# Mutating a nanobody against a rhodanese-like protein

Our target was a rhodanese-like domain-containing protein from Dehalococcoidia: MDNYDIPKITSKELKEALDAGKEFVIIDNRPPAQYREEHIPGAINIHLNTTGDPFERQLTFMSLPADKPVVVYCDCSDESGSLQMASEIRNYRYEIKDVSALILGISQWKGLGYPVAQSES

Our starting nanobody, numbered sequentially along its chain, was: QVQLQESGGGLVQAGGSLRLSCAASGRTDLIKIMAWFRQTPGKEREFVAAIVRSSGSTLYADSVKGRLTISRGNAKNTVSLQMNVLKPDDTAVYYCAALVQNPGEVRLYWGQGTQVTVSS

The predicted pose of the binder on its target:
Amino acid sequence: MDNYDIPKITSKELKEALDAGKEFVIIDNRPPAQYREEHIPGAINIHLNTTGDPFERQLTFMSLPADKPVVVYCDCSDESGSLQMASEIRNYRYEIKDVSALILGISQWKGLGYPVAQSES
Amino acid sequence: QVQLQESGGGLVQAGGSLRLSCAASGRTDLIKIMAWFRQTPGKEREFVAAIVRSSGSTLYADSVKGRLTISRGNAKNTVSLQMNVLKPDDTAVYYCAALVQNPGEVRLYWGQGTQVTVSS
């Protein structure tokens, strides 16, 4: 009974897939201030309080597209936040076949010299 | 702060139609998703339909697919719920909801609800 057996991928694997034209839903699990400062290009910010209104979580996960692989990342050294959210997505949206966590999050991405984006507000 | 006001509820015969509307005011620039939920007495509030503001993508509960349609209203801060082929089981208070991305947190705001009654 391992509800947290989420596959992991590396920044190199993600970058290569993106360069090859594959589409992903890339989720930045970090607080909005960190996302606005810098994030993986194309990522959307989803930062949820686990003790919040359950309809917030339900509505957020229900809004994800069903036809693209999902990759979740944070800045945590052990991927715990991204693994937990990826597991929740898989549990709420069983039809999304490919849900994974990014190894070492944005830190590995930046460490490999890959570009980052910024957003206002 | 986001305020939501529903309108368009009422009494209708089975097989009939209603159009609900929800107008948002306040910090509407932060709204990511607008949605409809419904609740009958003694039961938990349940999801009906949602629209993602940036893309216009829609999502529906299985129980309402093909009968209810969520769309953007005439104003950019409104959504509508077109309700067709109504059944007595659709009788409920319908609530508009807005999912808002505030700095540091996501928050869900609710309207006060509008009653829909479908008579047999």

All structures and binding outcomes were computed, and none was measured.

## p.Ile33Val and p.Val106His

We began with two binder loops. Ile33, in CDR1, rested against target Leu59, and Val106, in CDR3, against target Leu48. With p.Ile33Val and p.Val106His, the variant ranked above the start in predicted binding and became the working design.

Val33 kept target Leu59 and added Ser63, while His106 lay against target Ile46 and Thr60. Target Met62 traded binder Phe47 for Ala50 and Val52. The interface seemed to have resettled, and either mutation could have been responsible.

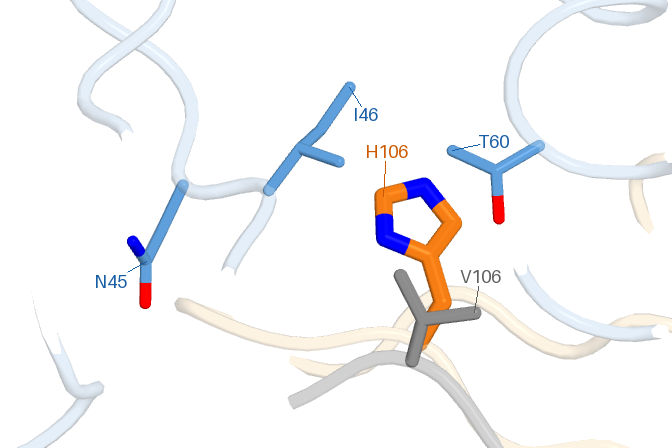
Binder p.Val106His near target Asn45, Ile46 and Thr60, with the old binder laid onto the new pose (old side chain gray, new orange, target residues blue). Throughout, dashed lines are the polar contacts of just the one model drawn; the text follows the consensus of the predictions, so the two can differ.

## p.His106Phe and p.Arg107Glu

Next, that histidine on target Ile46 and Thr60 became phenylalanine, and binder Arg107, which grazed target Glu56, became glutamate. This variant was predicted to outperform the working design by far, and both mutations were kept.

Phe106 added target Ile44, plausibly because a nonpolar ring suited the pair of isoleucines, while Glu107 still only grazed Glu56. Nearby, binder Gly104 formed a backbone-to-backbone hydrogen bond with target Asn45, and binder Glu105 met target Tyr35 and Arg36. The contacts pointed toward the ring, but the charge reversal may also have helped.

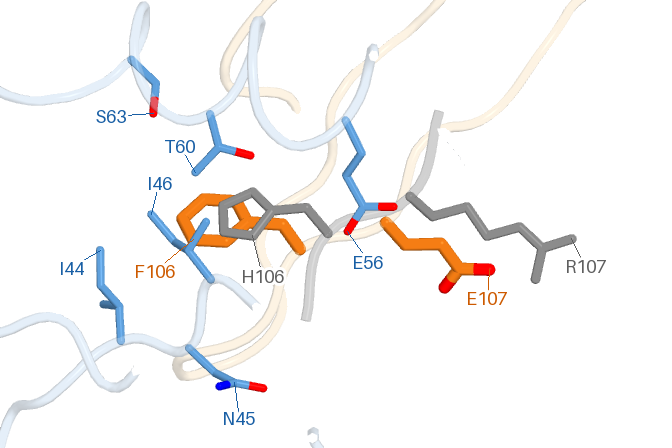
Binder p.His106Phe and p.Arg107Glu near target Ile44, Asn45, Ile46, Glu56 and Thr60.

## p.Glu105Asp and p.Phe106Ile

Binder Glu105 now touched target Tyr35 and formed a salt bridge with Arg36, while Phe106 covered target Ile44, Ile46 and Thr60. Changing them to aspartate and isoleucine brought a large loss of predicted affinity.

Asp105 had no lasting contact, Ile106 touched target Glu56 and Thr60, and binder Gly104 lost its hydrogen bond. Perhaps the smaller side chains could not hold the loop against the target's strand.

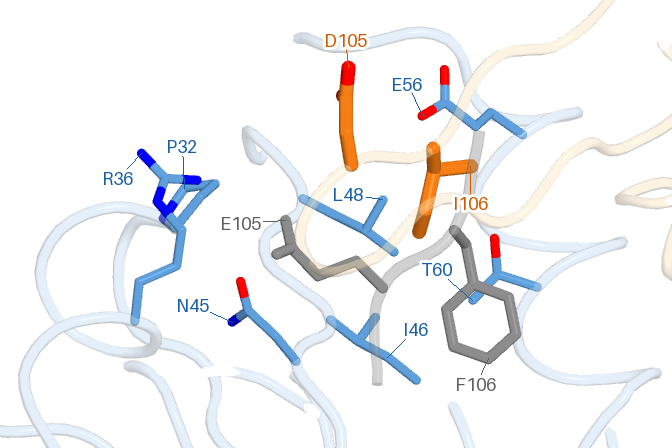
Binder p.Glu105Asp and p.Phe106Ile near target Arg36, Asn45, Ile46, Glu56 and Thr60.

## p.Gly104Ser and p.Phe106Asp

Here serine replaced binder Gly104, the backbone partner of target Asn45, and aspartate replaced Phe106 on the target's isoleucines. Compared with the working design, the pair produced much looser predicted binding.

No reliable bound arrangement emerged, so we had no contacts to inspect. Burying a charge against nonpolar residues was one possible cost, and losing glycine's flexibility another.

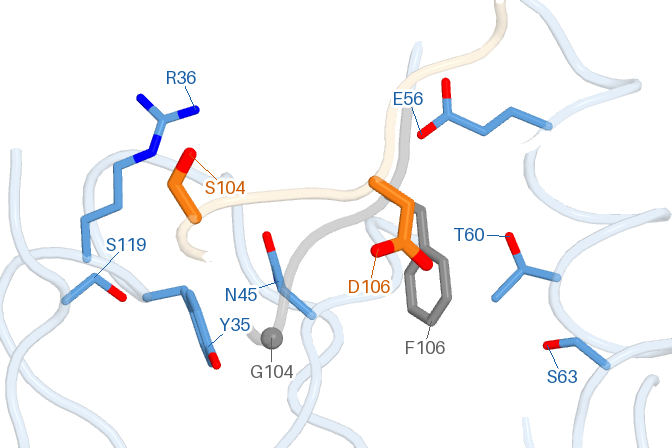
Binder p.Gly104Ser and p.Phe106Asp, laid onto the earlier design's pose, near target Tyr35, Arg36, Asn45 and Thr60.

## p.Leu99Arg and p.Glu105Thr

Binder Leu99, in CDR3, sat against target Leu59 and Thr60, and Glu105 against target Tyr35 and Arg36. Substituting arginine and threonine greatly weakened modelled binding.

Again, the binder could not be placed with confidence. Arginine may have fitted poorly beside a leucine, and threonine could not supply the salt bridge, but we could not separate these effects.

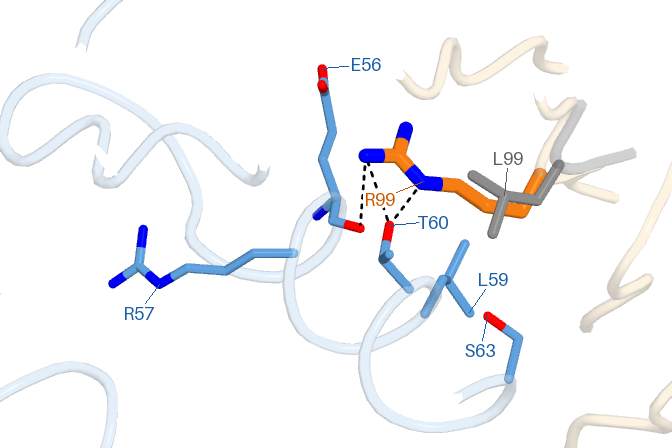
Binder p.Leu99Arg near target Glu56, Arg57, Leu59 and Thr60.

## p.Pro103Gly

What about binder Pro103, which only brushed target Tyr35? Replacing it with glycine was a predicted improvement, and the mutation joined the working design.

Gly103 made no steady contact, so contacts did not explain the gain. Removing proline's rigid ring may have let the neighboring loop residues settle with less strain.

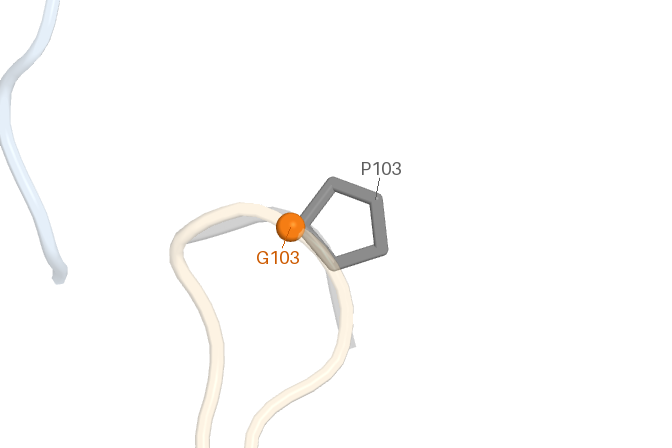
Binder p.Pro103Gly, with no target residue close enough to draw.

## p.Gln101Leu

Earlier in CDR3, Gln101 lightly touched target Ile44. With p.Gln101Leu, the binder ranked roughly alongside the working design in predicted binding, so glutamine stayed.

Leucine did pack against Ile44, but an extra nonpolar contact there apparently added little.

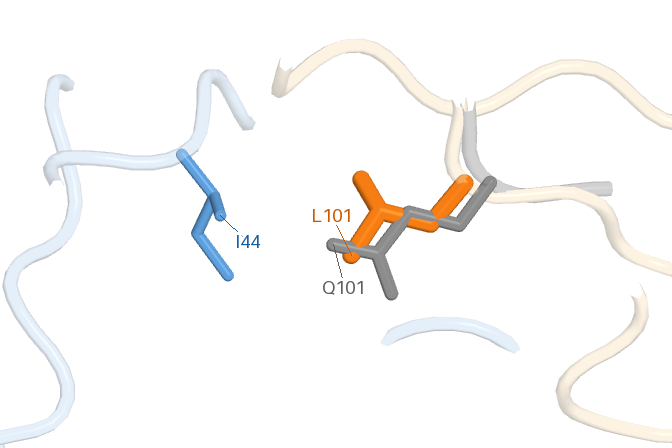
Binder p.Gln101Leu beside target Ile44.

## p.Leu108Asn

Toward the other end of CDR3, Leu108 lay against target Phe55 and Glu56. The variant carrying asparagine there was predicted to underperform the working design.

Asn108 retained Glu56 but lost Phe55. Asparagine is close to leucine in size but polar, which suggested that the target's ring needed a nonpolar partner here.

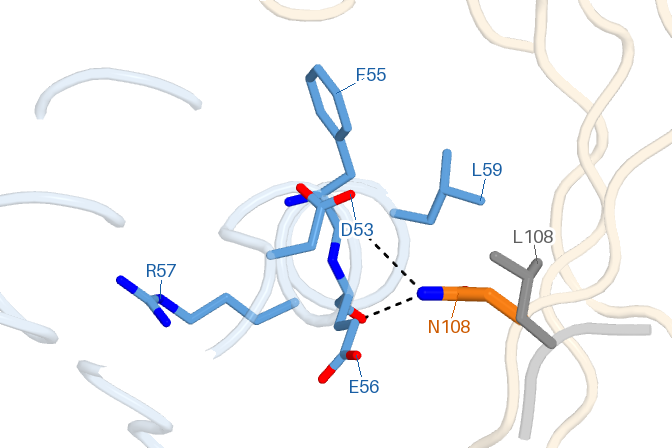
Binder p.Leu108Asn near target Asp53, Phe55, Glu56 and Leu59.

## p.Phe106Lys

We returned to binder Phe106, on target Ile44, Ile46 and Thr60, this time mutated alone. Lysine gave a large drop in predicted affinity.

It still reached Ile46 and Thr60, but no longer Ile44. A flexible chain with a charged tip was probably a poor substitute for a broad nonpolar ring.

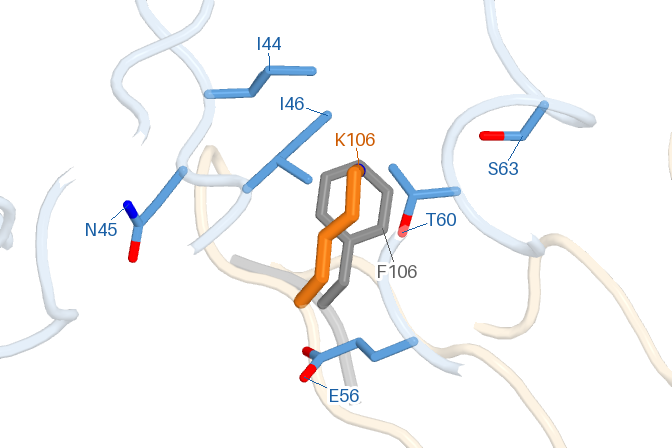
Binder p.Phe106Lys near target Ile44, Ile46 and Thr60.

## p.Leu59Tyr and p.Leu99Phe

The binder's own Leu59, in CDR2, touched target Met62, while binder Leu99 touched target Leu59 and Thr60. Enlarging them to tyrosine and phenylalanine produced looser computed binding than the working design had.

Yet Tyr59 kept Met62, and Phe99 kept its partners and added target Glu56. The contacts offered no clear explanation, although the rings may have crowded sites that suited leucine.

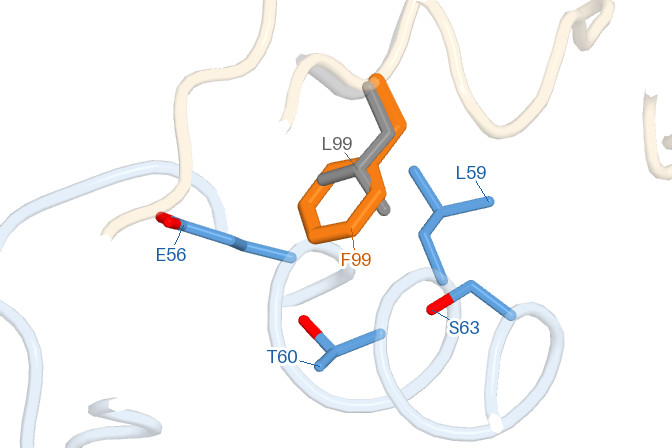
Binder p.Leu99Phe near target Glu56, Leu59, Thr60 and Ser63.

## p.Ser55Asn and p.Asn102Asp

Neither Ser55 in CDR2 nor Asn102 in CDR3 had a stable partner on the target. Mutating them to asparagine and aspartate left predicted binding about as it was.

The new residues did not engage the target either, which probably explained the tolerance. Neither was kept.

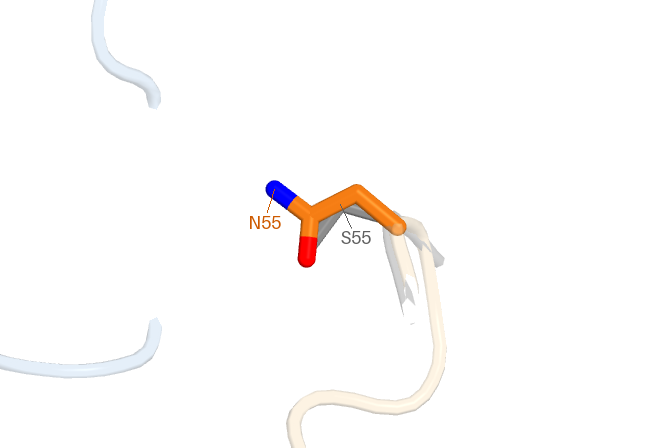
Binder p.Ser55Asn, with no target residue near enough to draw.

## p.Gln101Leu and p.Asn102Asp

This variant combined leucine at binder Gln101, which skimmed target Ile44, with aspartate at the unengaged Asn102. In sum, the prediction was a roughly neutral change.

Leu101 settled on Ile44 and Asp102 remained free, much as before. The working design stood.

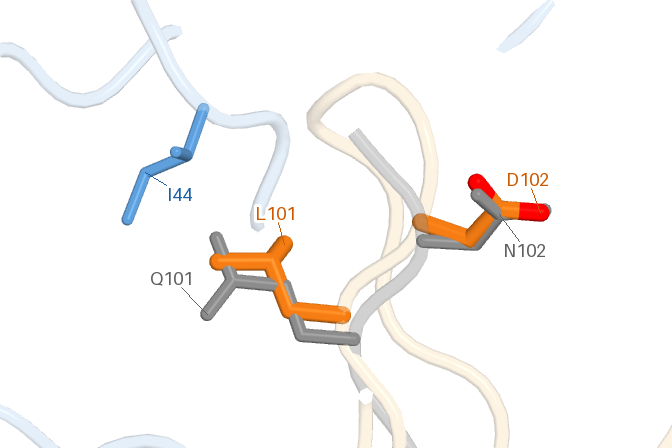
Binder p.Gln101Leu and p.Asn102Asp with target Ile44.

## p.Asp29Phe and p.Gln101Leu

Asp29, in CDR1, had no consistent target contact, and binder Gln101 had just its light touch on target Ile44. With phenylalanine and leucine there, predicted binding was about level with the working design, which stayed in place.

Leu101 met Ile44 again, while the new ring apparently found nothing to pack against.

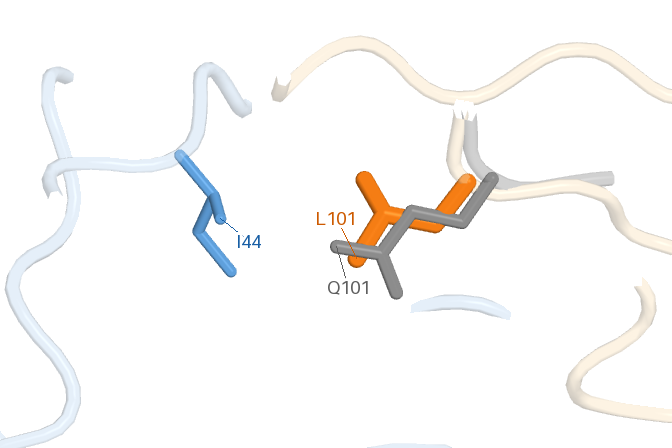
Binder p.Gln101Leu next to target Ile44.

## p.Gly104Thr

Recall that binder Gly104 was hydrogen-bonded to the backbone of target Asn45. The variant with threonine there was predicted to fall far short of the working design.

Thr104 touched target Tyr35, but the hydrogen bond disappeared. Binder Glu105 lost its packing on target Tyr35 and Arg36, and binder Phe106 lost target Ile44. A branched side chain seemed to displace this whole stretch of loop.

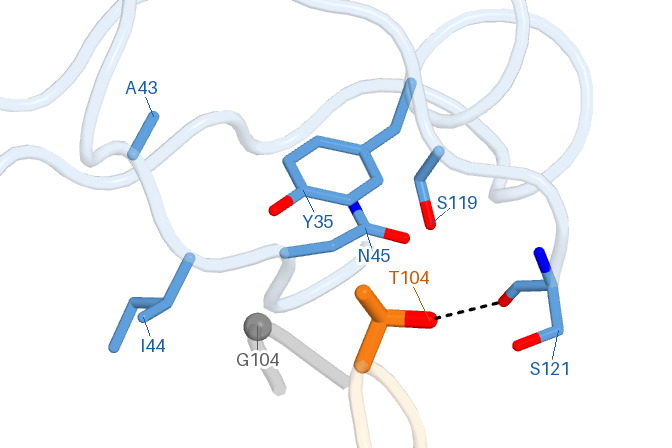
Binder p.Gly104Thr near target Tyr35, Ala43, Ile44 and Asn45.

## p.Ser55Asn and p.Gln101Leu

Asparagine replaced the unengaged binder Ser55, and leucine replaced Gln101 at the fringe of target Ile44. Predicted affinity was near parity, and neither mutation was carried forward.

Asn55 found no steady partner and Leu101 leaned on Ile44, consistent with two tolerant positions.

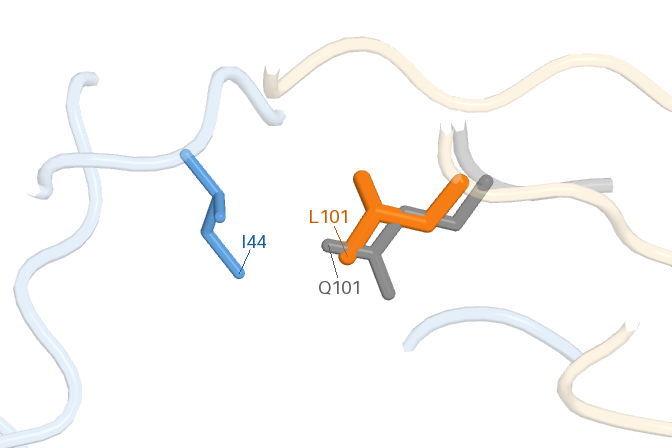
Binder p.Gln101Leu with target Ile44.

## p.Leu99Tyr and p.Glu107Gln

Binder Leu99 contacted target Leu59 and Thr60, while Glu107 scarcely reached target Glu56. Relative to the working design, tyrosine and glutamine there produced far looser predicted binding.

Tyr99 hydrogen-bonded to the backbone of target Glu56 and packed against Glu56 and Leu59, but lost Thr60. Binder Val33 lost target Ser63, and Gln107 held no steady contact. The bulkier ring may have disturbed the fit, though the lost charge could also have mattered.

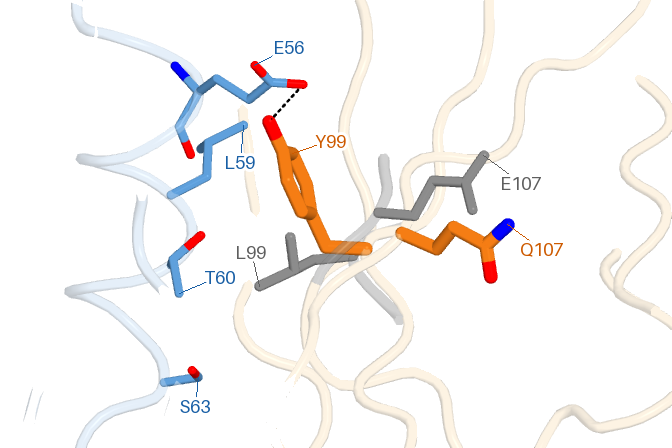
Binder p.Leu99Tyr and p.Glu107Gln near target Glu56, Leu59, Thr60 and Ser63.

## What the predictions favored

The best design carried p.Ile33Val, p.Pro103Gly, p.Val106Phe and p.Arg107Glu. It had a confidently modelled interface and far better predicted binding than the start.

Its sequence was: QVQLQESGGGLVQAGGSLRLSCAASGRTDLIKVMAWFRQTPGKEREFVAAIVRSSGSTLYADSVKGRLTISRGNAKNTVSLQMNVLKPDDTAVYYCAALVQNGGEFELYWGQGTQVTVSS

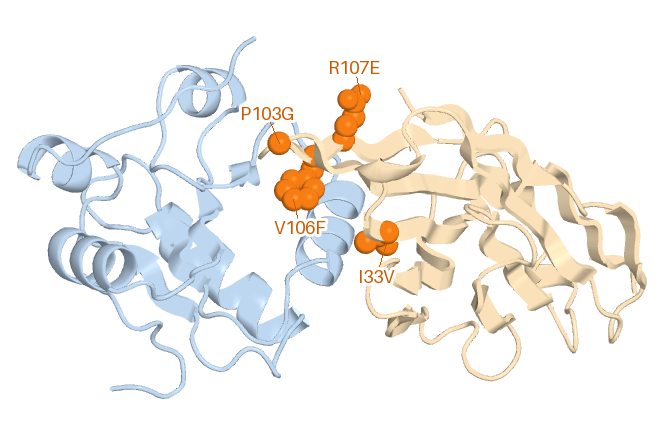
The final complex, with the target pale blue, the binder pale orange and side chains that differ from the start as orange spheres.

So what did this target want? On its helical surface, the predictions favored nonpolar partners. Binder Phe37, Leu108 and Trp110 met target Phe55; binder Val33, Ala35, Phe37 and Leu99 met target Leu59; and binder Ala50, Val52 and Leu59 met target Met62.

Around the target's strand, they favored a particular run of CDR3: flexible Gly103, Gly104 bonded to the backbone of target Asn45, Glu105 reaching target Arg36, and Phe106 covering target Ile44, Ile46 and Thr60.

In the binder, they disfavored threonine at 104, lysine at 106 and polar asparagine at 108. Variants with larger residues at 99 or shorter ones at 105 also fared worse, though always with a second mutation. The substitutions tried at binder positions 29, 55, 101 and 102 made little predicted difference.